User: The target is the bacterial large ribosomal subunit protein bL17: MSDLRKLGRRTDHRNAMLRNLVQSLLENGRIITSVTRAKEAQKLAEKMITLAKRGDLHARRQALAYIYNNDVVEKLFDEYGPQYKERNGGYTRVLKMGPRRGDATEMAILELV

The starting antibody Fv, numbered sequentially along each chain, is: VH: QVQLQESGPGLVKPSETLSLTCTVSGFSMRYFALHWVRQAPGKGLEWLGVIAVLKGPEYNTPFTSRLTISVDTSKNQFSLKLSSVTAADTAVYYCARDTKTYLAHWGQGTLVTVSS VL: EIVLTQSPDFQSVTPKEKVTITCRASQSVDNYLHWYQQKPDQSPKLLIKHASTRASGIPSRFSGSGSGTDFTLTINSLEAEDAATYYCQQDRLIVTTFGQGTKLEIK

Folding the sequences together gives this model.
């Protein structure tokens, strides 16, 4: 039987890291991280953009609950929502950059389309 | 308010090592990259290299044997060292931040003269 | 290695005229092509990002077009303050290249 407490702690740390990645992406349009983290953050970032396309109060509250910086939430709804209005998915891309030295972790650019 | 400021000696003797620092503020360094670009007097822009904090450096091919780019996150500093300099290395040196796949934020530049 | 070739190297122009500068990439860079303006003794300033999107604060007389290998910067009604050197730059991945530059002067 897995240790649910240990799994929960790893999930909380990972969720906090992913929230920071998503905020950094939406604020700056582009970030560099591992391929694994880029793909995980990609899914969450596209969910945030989908909320912004809806644009209603409930969607905004969901985004405010996830993104720490309110200015980033304003940018998400005022800029990205309209920008992606006519697109159904695929608001981001991952570009592989090859391994970093040392541990050979595969690195990637995660960016807005 | 992203800010980038180059600093270092303005004069370097031939065959020595040119050493520059770019001090940054207004953004978290961890997920980003910083570029070094130079411009010899009357010439165009020449890309030297980049360092992505989580990935490490990449260098323009002609400079791979002489150039080291590094980062010290505790000091919010990026550094450039170019060894075995000659008069051809006289240029204004810029640091610039990569954001949204383009260089939107540039330092003021610092002139380095290589003279015997 | 991706090489960017600009044309022309130099152009002397009259105010109010339309100016066209081209940039050709040796390989496709998709839309990862950006244009910069540099005035004497200044750092380069971003004009156009992703081939066609004006940067914040850039006058509407500046426009960009193209994708893949052939790109164009257009100044529809030249102003005296537009005398500068213009560079294209690609950064499809983090490794980047600049064009050799196009210098515009006022007649």

Reply: Every structure and outcome here is computed rather than measured, with effects judged by comparing the scores of predicted interfaces.

User: The first round pairs heavy L54->G with heavy T101->N. What happens?

Reply: Predicted binding is much weaker. In the starting design, heavy L54 in CDR-H2 makes a backbone hydrogen bond to target R100, and heavy T101 in CDR-H3 rests against target R30. The variant cannot be placed reliably. Glycine may loosen its loop, or asparagine may fit less well than threonine, but the effects cannot be separated.

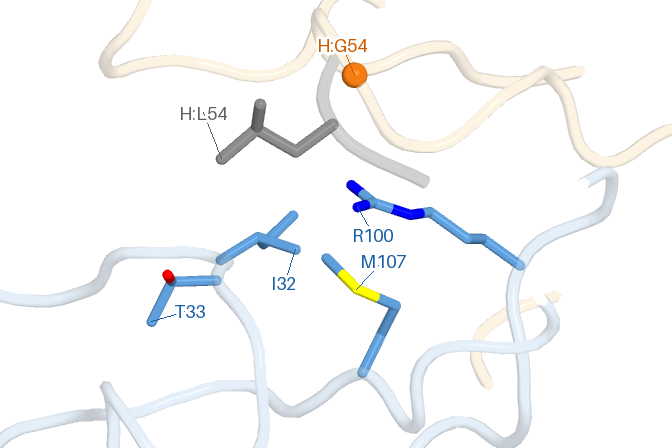
Heavy L54->G is overlaid on the earlier pose near target I32, T33, R100 and M107, with the old side chain gray, the new one orange and target residues blue. In every panel, a dashed line is a polar contact in that particular model; the text follows the consensus of the predictions, so the two can differ.

User: What about heavy L54->Q with heavy K55->F?

Reply: This is a far poorer predicted binder, so the start remains the incumbent. Heavy K55 lies along target M97, R100 and M107, next to the backbone bond from heavy L54. No dependable pose emerges for the variant. A rigid ring might not follow lysine's flexible path, though either change could be responsible.

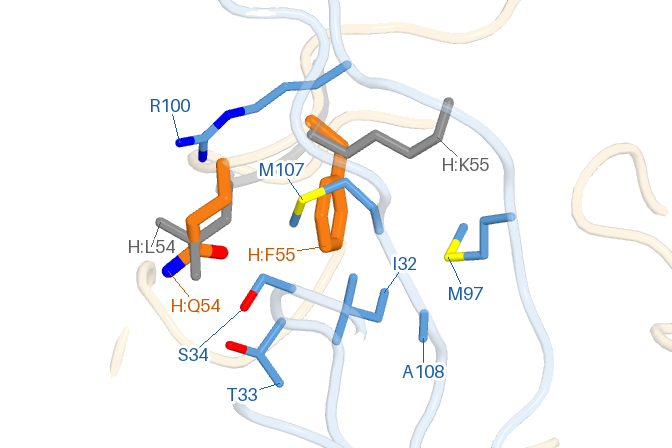
Heavy L54->Q and K55->F are overlaid on the earlier pose near target M97, R100 and M107.

User: How does light I94->L fare?

Reply: It is predicted to improve binding and becomes the incumbent. Isoleucine at this CDR-L3 position touches target M97, while leucine reaches target I32 as well. Moving the branch farther from the backbone probably fits the same hydrophobic bulk more snugly against these strand residues.

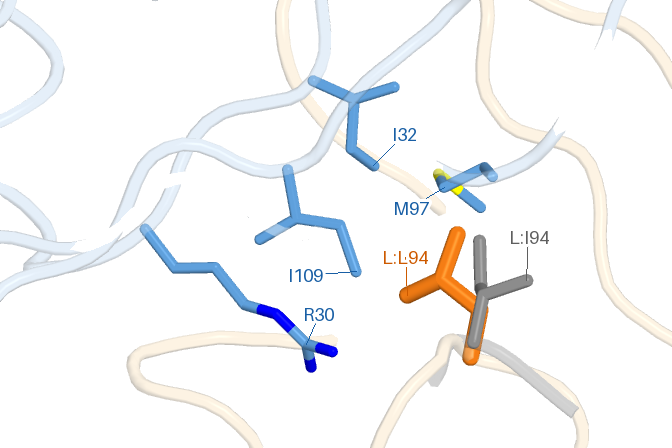
Light I94->L is shown with target R30, I32, M97 and I109.

User: And light L94->Q at the same position?

Reply: Predicted binding is sharply reduced. Leucine covers target I32 and M97, whereas the glutamine variant has no reliable placement. The likely cost is putting a polar amide against side chains that offer it little hydrogen bonding.

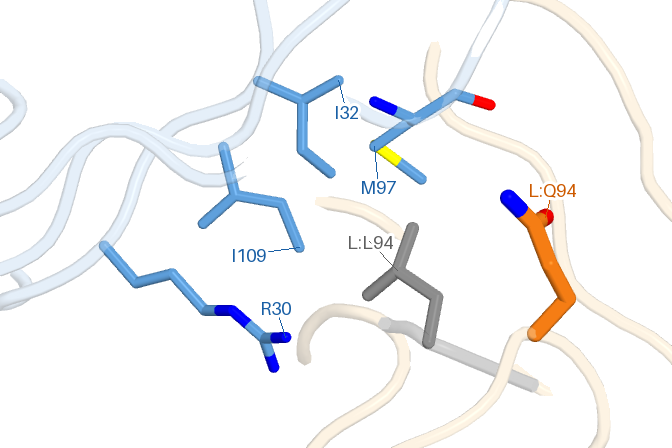
Light L94->Q is laid onto the earlier pose beside target I32 and M97.

User: Suppose heavy Y31->L comes with light L94->E.

Reply: The pair is far inferior by the score. Heavy Y31 in CDR-H1 sits against target L21 and I31, and its backbone hydrogen bonds to that of target I32. The new contacts are uncertain. Losing the ring and bringing a charge to the hydrophobic patch under light L94 are both plausible causes.

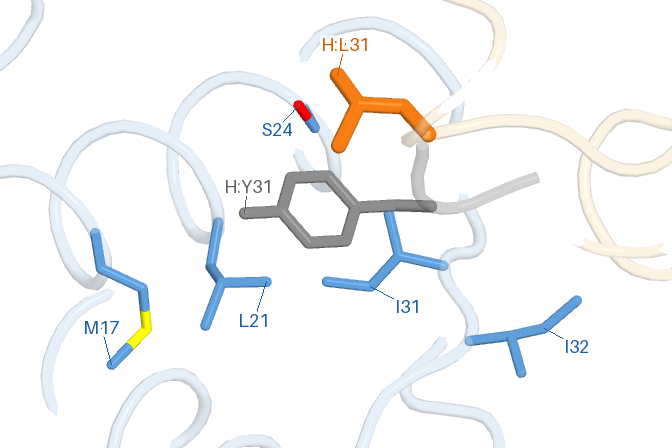
Heavy Y31->L is laid onto the earlier pose beside target L21, I31 and I32.

User: What does heavy K55->D do alone?

Reply: It is predicted to impair binding severely. Lysine stretches across target M97, R100 and M107, and with aspartate no convincing complex forms. An acid might seem a natural partner for target R100, but the result suggests that the long hydrocarbon stem lying against the methionines matters more.

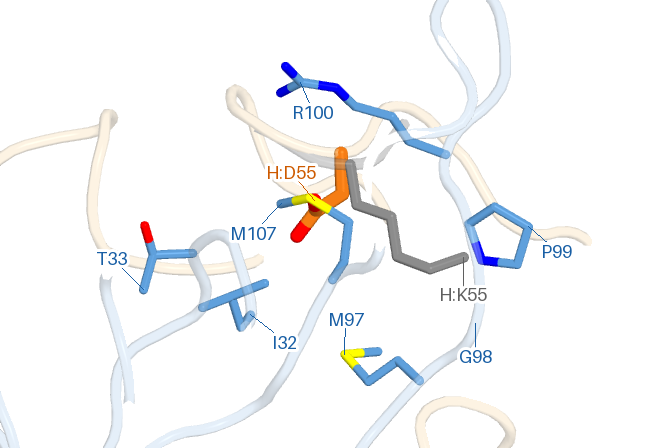
Heavy K55->D is superimposed on the earlier pose with target M97, R100 and M107.

User: And heavy L54->Y by itself?

Reply: That makes a much poorer predicted binder. Leucine's hydrogen bond to target R100 involves backbone, which tyrosine could in principle also supply, yet the variant has no trustworthy pose. The contacts do not explain this, although the larger ring may disturb the loop.

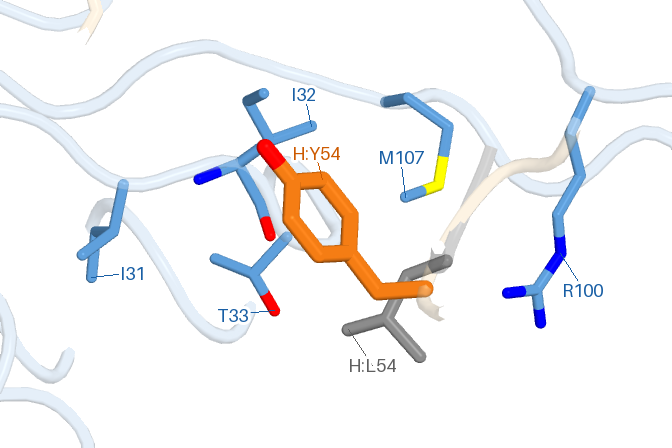
Heavy L54->Y is superimposed on the earlier pose with target I32, T33 and R100.

User: What comes of light R92->K?

Reply: Predicted binding is essentially unchanged, and the incumbent keeps its arginine. Both side chains at this CDR-L3 position only graze target R30, L95 and I109. Exchanging one long, positive residue for another presumably matters little where contact is so slight.

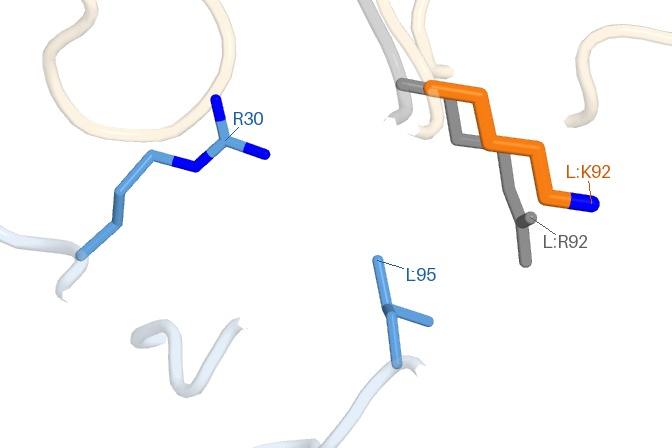
Light R92->K appears beside target R30 and L95.

User: How does the round with heavy Y31->I go?

Reply: Predicted binding is far weaker. Tyrosine spans target L21 on a helix and target I31 on a strand, while the isoleucine variant cannot be positioned with confidence. Hydrophobicity alone seems insufficient. A shorter, beta-branched residue may lack the ring's reach or strain the backbone pairing with target I32.

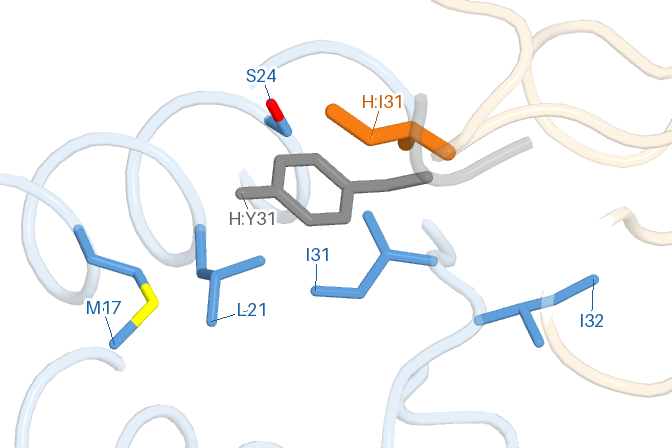
Heavy Y31->I appears with target M17, L21, S24, I31 and I32.

User: What about heavy F32->K together with heavy K100->H?

Reply: The combination is superior by the score, and both changes enter the incumbent. In CDR-H1, heavy F32 touches target N28 and I31, and lysine retains only the N28 contact. In CDR-H3, heavy H100 preserves the backbone hydrogen bond with target N28 and the contact with target G29, while trading packing against N28 for target L112. It also removes a positive charge close to target K75. Less repulsion and the new packing may help, but neither change is tested alone.

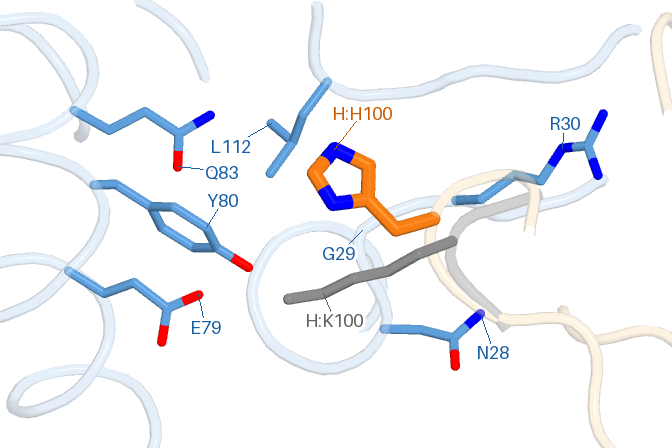
Heavy K100->H is shown with target N28, G29, R30 and L112.

User: What if light L94->I now restores the starting residue?

Reply: Predicted binding is greatly reduced, so leucine stays. In this incumbent it nestles among target R30, I32, M97 and I109, and with isoleucine the pose becomes uncertain. The loss exceeds the earlier gain from the opposite change, which suggests that the importance of side-chain shape depends on the rest of the interface.

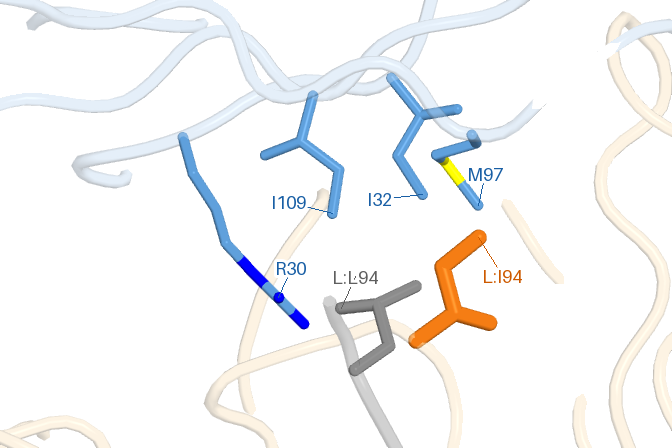
Light L94->I is shown among target R30, I32, M97 and I109.

User: How do light D91->K and light L94->F perform together?

Reply: They are predicted to impair binding heavily. Light D91 in CDR-L3 holds target R30 through a salt bridge and a backbone hydrogen bond, and the variant finds no reliable arrangement. Lysine could repel that arginine, and phenylalanine could overfill the space that leucine occupies. Their shares of the loss are unknown.

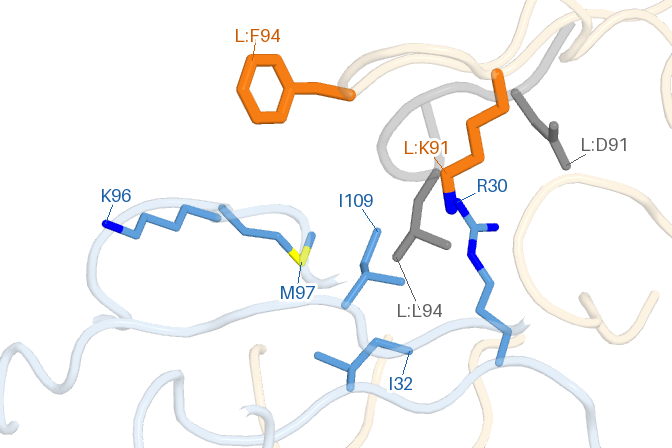
Light D91->K and L94->F are overlaid on the earlier pose near target R30, I32, M97 and I109.

User: Take heavy A33->W with heavy A52->M.

Reply: By the score, this variant is far inferior. Heavy A52 in CDR-H2 sits against target I32, which heavy A33 in CDR-H1 just brushes. The larger replacements yield no credible pose. Crowding around target I32 is a reasonable inference, though it could come from either position.

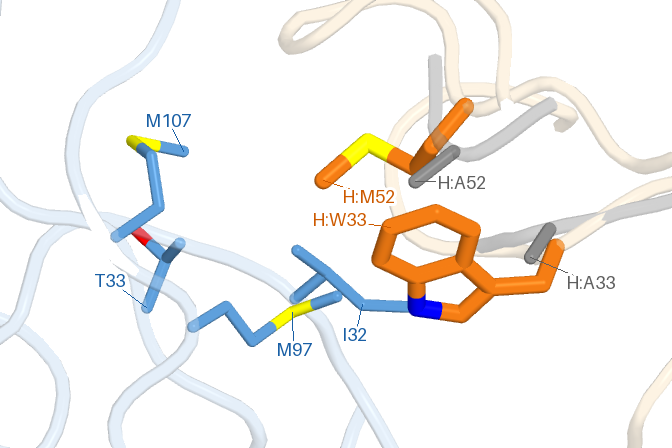
Heavy A33->W and A52->M are laid onto the earlier pose near target I32, T33, M97 and M107.

User: What follows from light Y32->F plus light L93->F?

Reply: The result is a much poorer predicted binder. Light Y32 in CDR-L1 hydrogen bonds to target R93 and E111 and leans on the latter, while light L93 meets target L95. The variant's contacts cannot be assigned reliably. Phenylalanine lacks tyrosine's hydrogen-bonding hydroxyl and is bulkier than leucine, so either change might hurt.

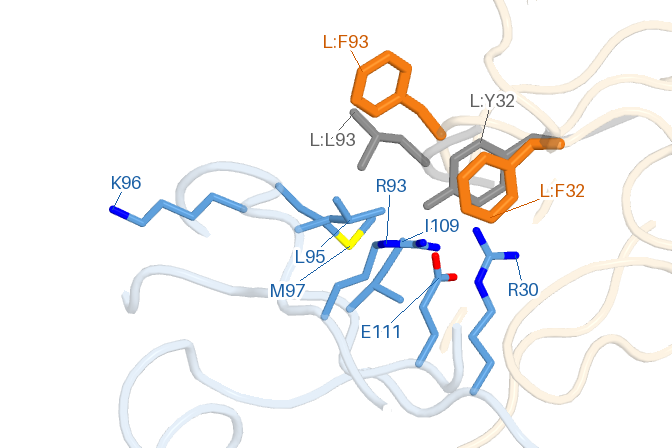
Light Y32->F and L93->F are superimposed on the earlier pose with target R93, L95 and E111.

User: And heavy H100->Q with heavy T101->D?

Reply: Predicted binding is much weaker. Heavy H100 pairs with the backbone of target N28 and touches target G29 and L112, and heavy T101 lies against target R30. Although aspartate could in principle attract that arginine, no dependable complex results. The fit of this stretch of CDR-H3 may count for more than an added charge, but the pair does not isolate the cause.

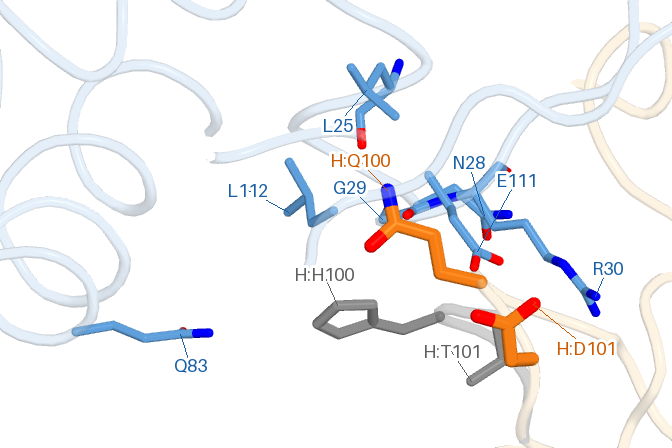
Heavy H100->Q and T101->D are overlaid on the earlier pose near target N28, G29, R30 and L112.

User: What is the effect of heavy H100->Y alone?

Reply: Predicted binding is strongly reduced, and histidine stays. Tyrosine still contacts target G29 and L112, but the backbone hydrogen bond with target N28 disappears, as does the hydrogen bond from heavy R97 to the same residue. The larger ring probably shifts the loop enough to spoil these direction-sensitive bonds.

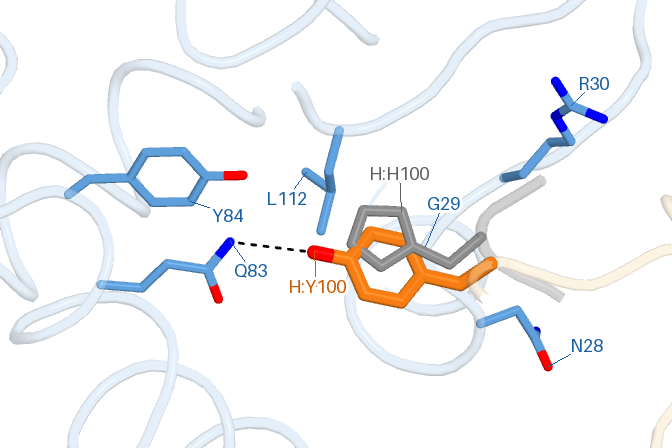
Heavy H100->Y appears with target N28, G29 and L112.

User: How does light Y32->K compare with the incumbent?

Reply: It is a far better predicted binder and takes over as incumbent. Tyrosine's hydrogen bonds to target R93 and E111 give way to a salt bridge with E111. Lysine also sits near the positive target R93, but the attraction apparently outweighs that repulsion. Elsewhere, heavy R97 gains a salt bridge with target E27, which may contribute too.

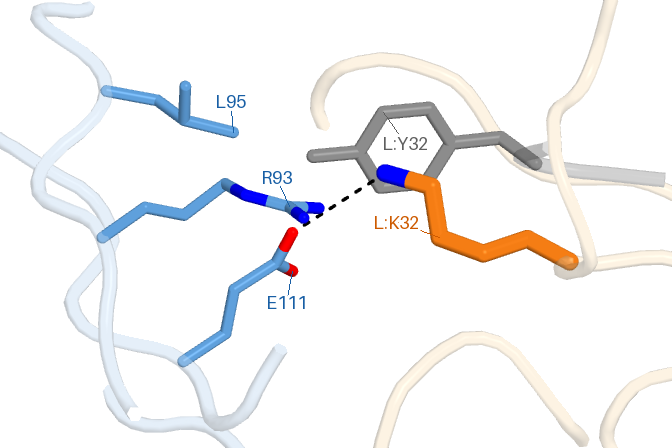
Light Y32->K is shown with target R93, L95 and E111.

User: Which design is best overall?

Reply: It carries heavy F32->K, heavy K100->H, light Y32->K and light I94->L: VH: QVQLQESGPGLVKPSETLSLTCTVSGFSMRYKALHWVRQAPGKGLEWLGVIAVLKGPEYNTPFTSRLTISVDTSKNQFSLKLSSVTAADTAVYYCARDTHTYLAHWGQGTLVTVSS VL: EIVLTQSPDFQSVTPKEKVTITCRASQSVDNKLHWYQQKPDQSPKLLIKHASTRASGIPSRFSGSGSGTDFTLTINSLEAEDAATYYCQQDRLLVTTFGQGTKLEIK

Its predicted binding is far stronger than that of the start, and its interface is modelled with confidence.

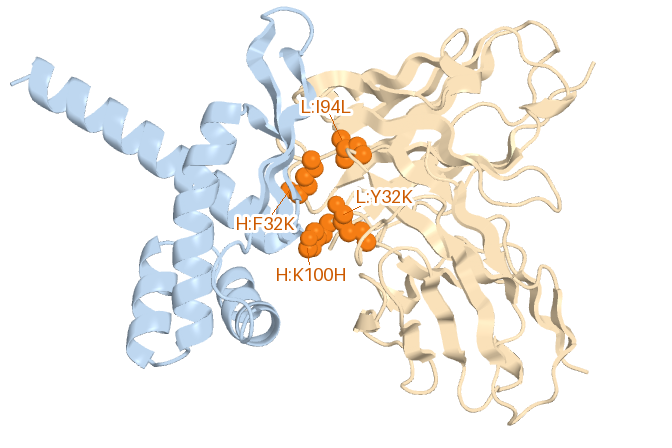
The whole final complex shows the target in pale blue and the binder in pale orange, with side chains that differ from the start as orange spheres.

User: What does this target want from a binder?

Reply: The predictions favor closely fitted hydrophobic contacts on the target's strands. That means leucine at light 94 against target R30, I32 and M97, light L93 on target L95, and a small heavy A52 on target I32. They also favor the ring of heavy Y31 across target L21 and I31, leucine at heavy 54, and the long heavy K55 along target M97, R100 and M107.

Around this packing, the favored design matches charges. Light K32 pairs with target E111, heavy K32 and R97 with target E27, and heavy D98 and light D91 with target R30. Backbone hydrogen bonds join heavy Y31 to target I32 and heavy H100 to target N28, with histidine also reaching target L112.

The predictions argue against glutamine or isoleucine at light 94, isoleucine at heavy 31, aspartate at heavy 55, and tyrosine at heavy 54 or 100. Added bulk at heavy 33 and 52 and a reversed charge at light 91 also look unfavorable, though that evidence comes only from paired changes.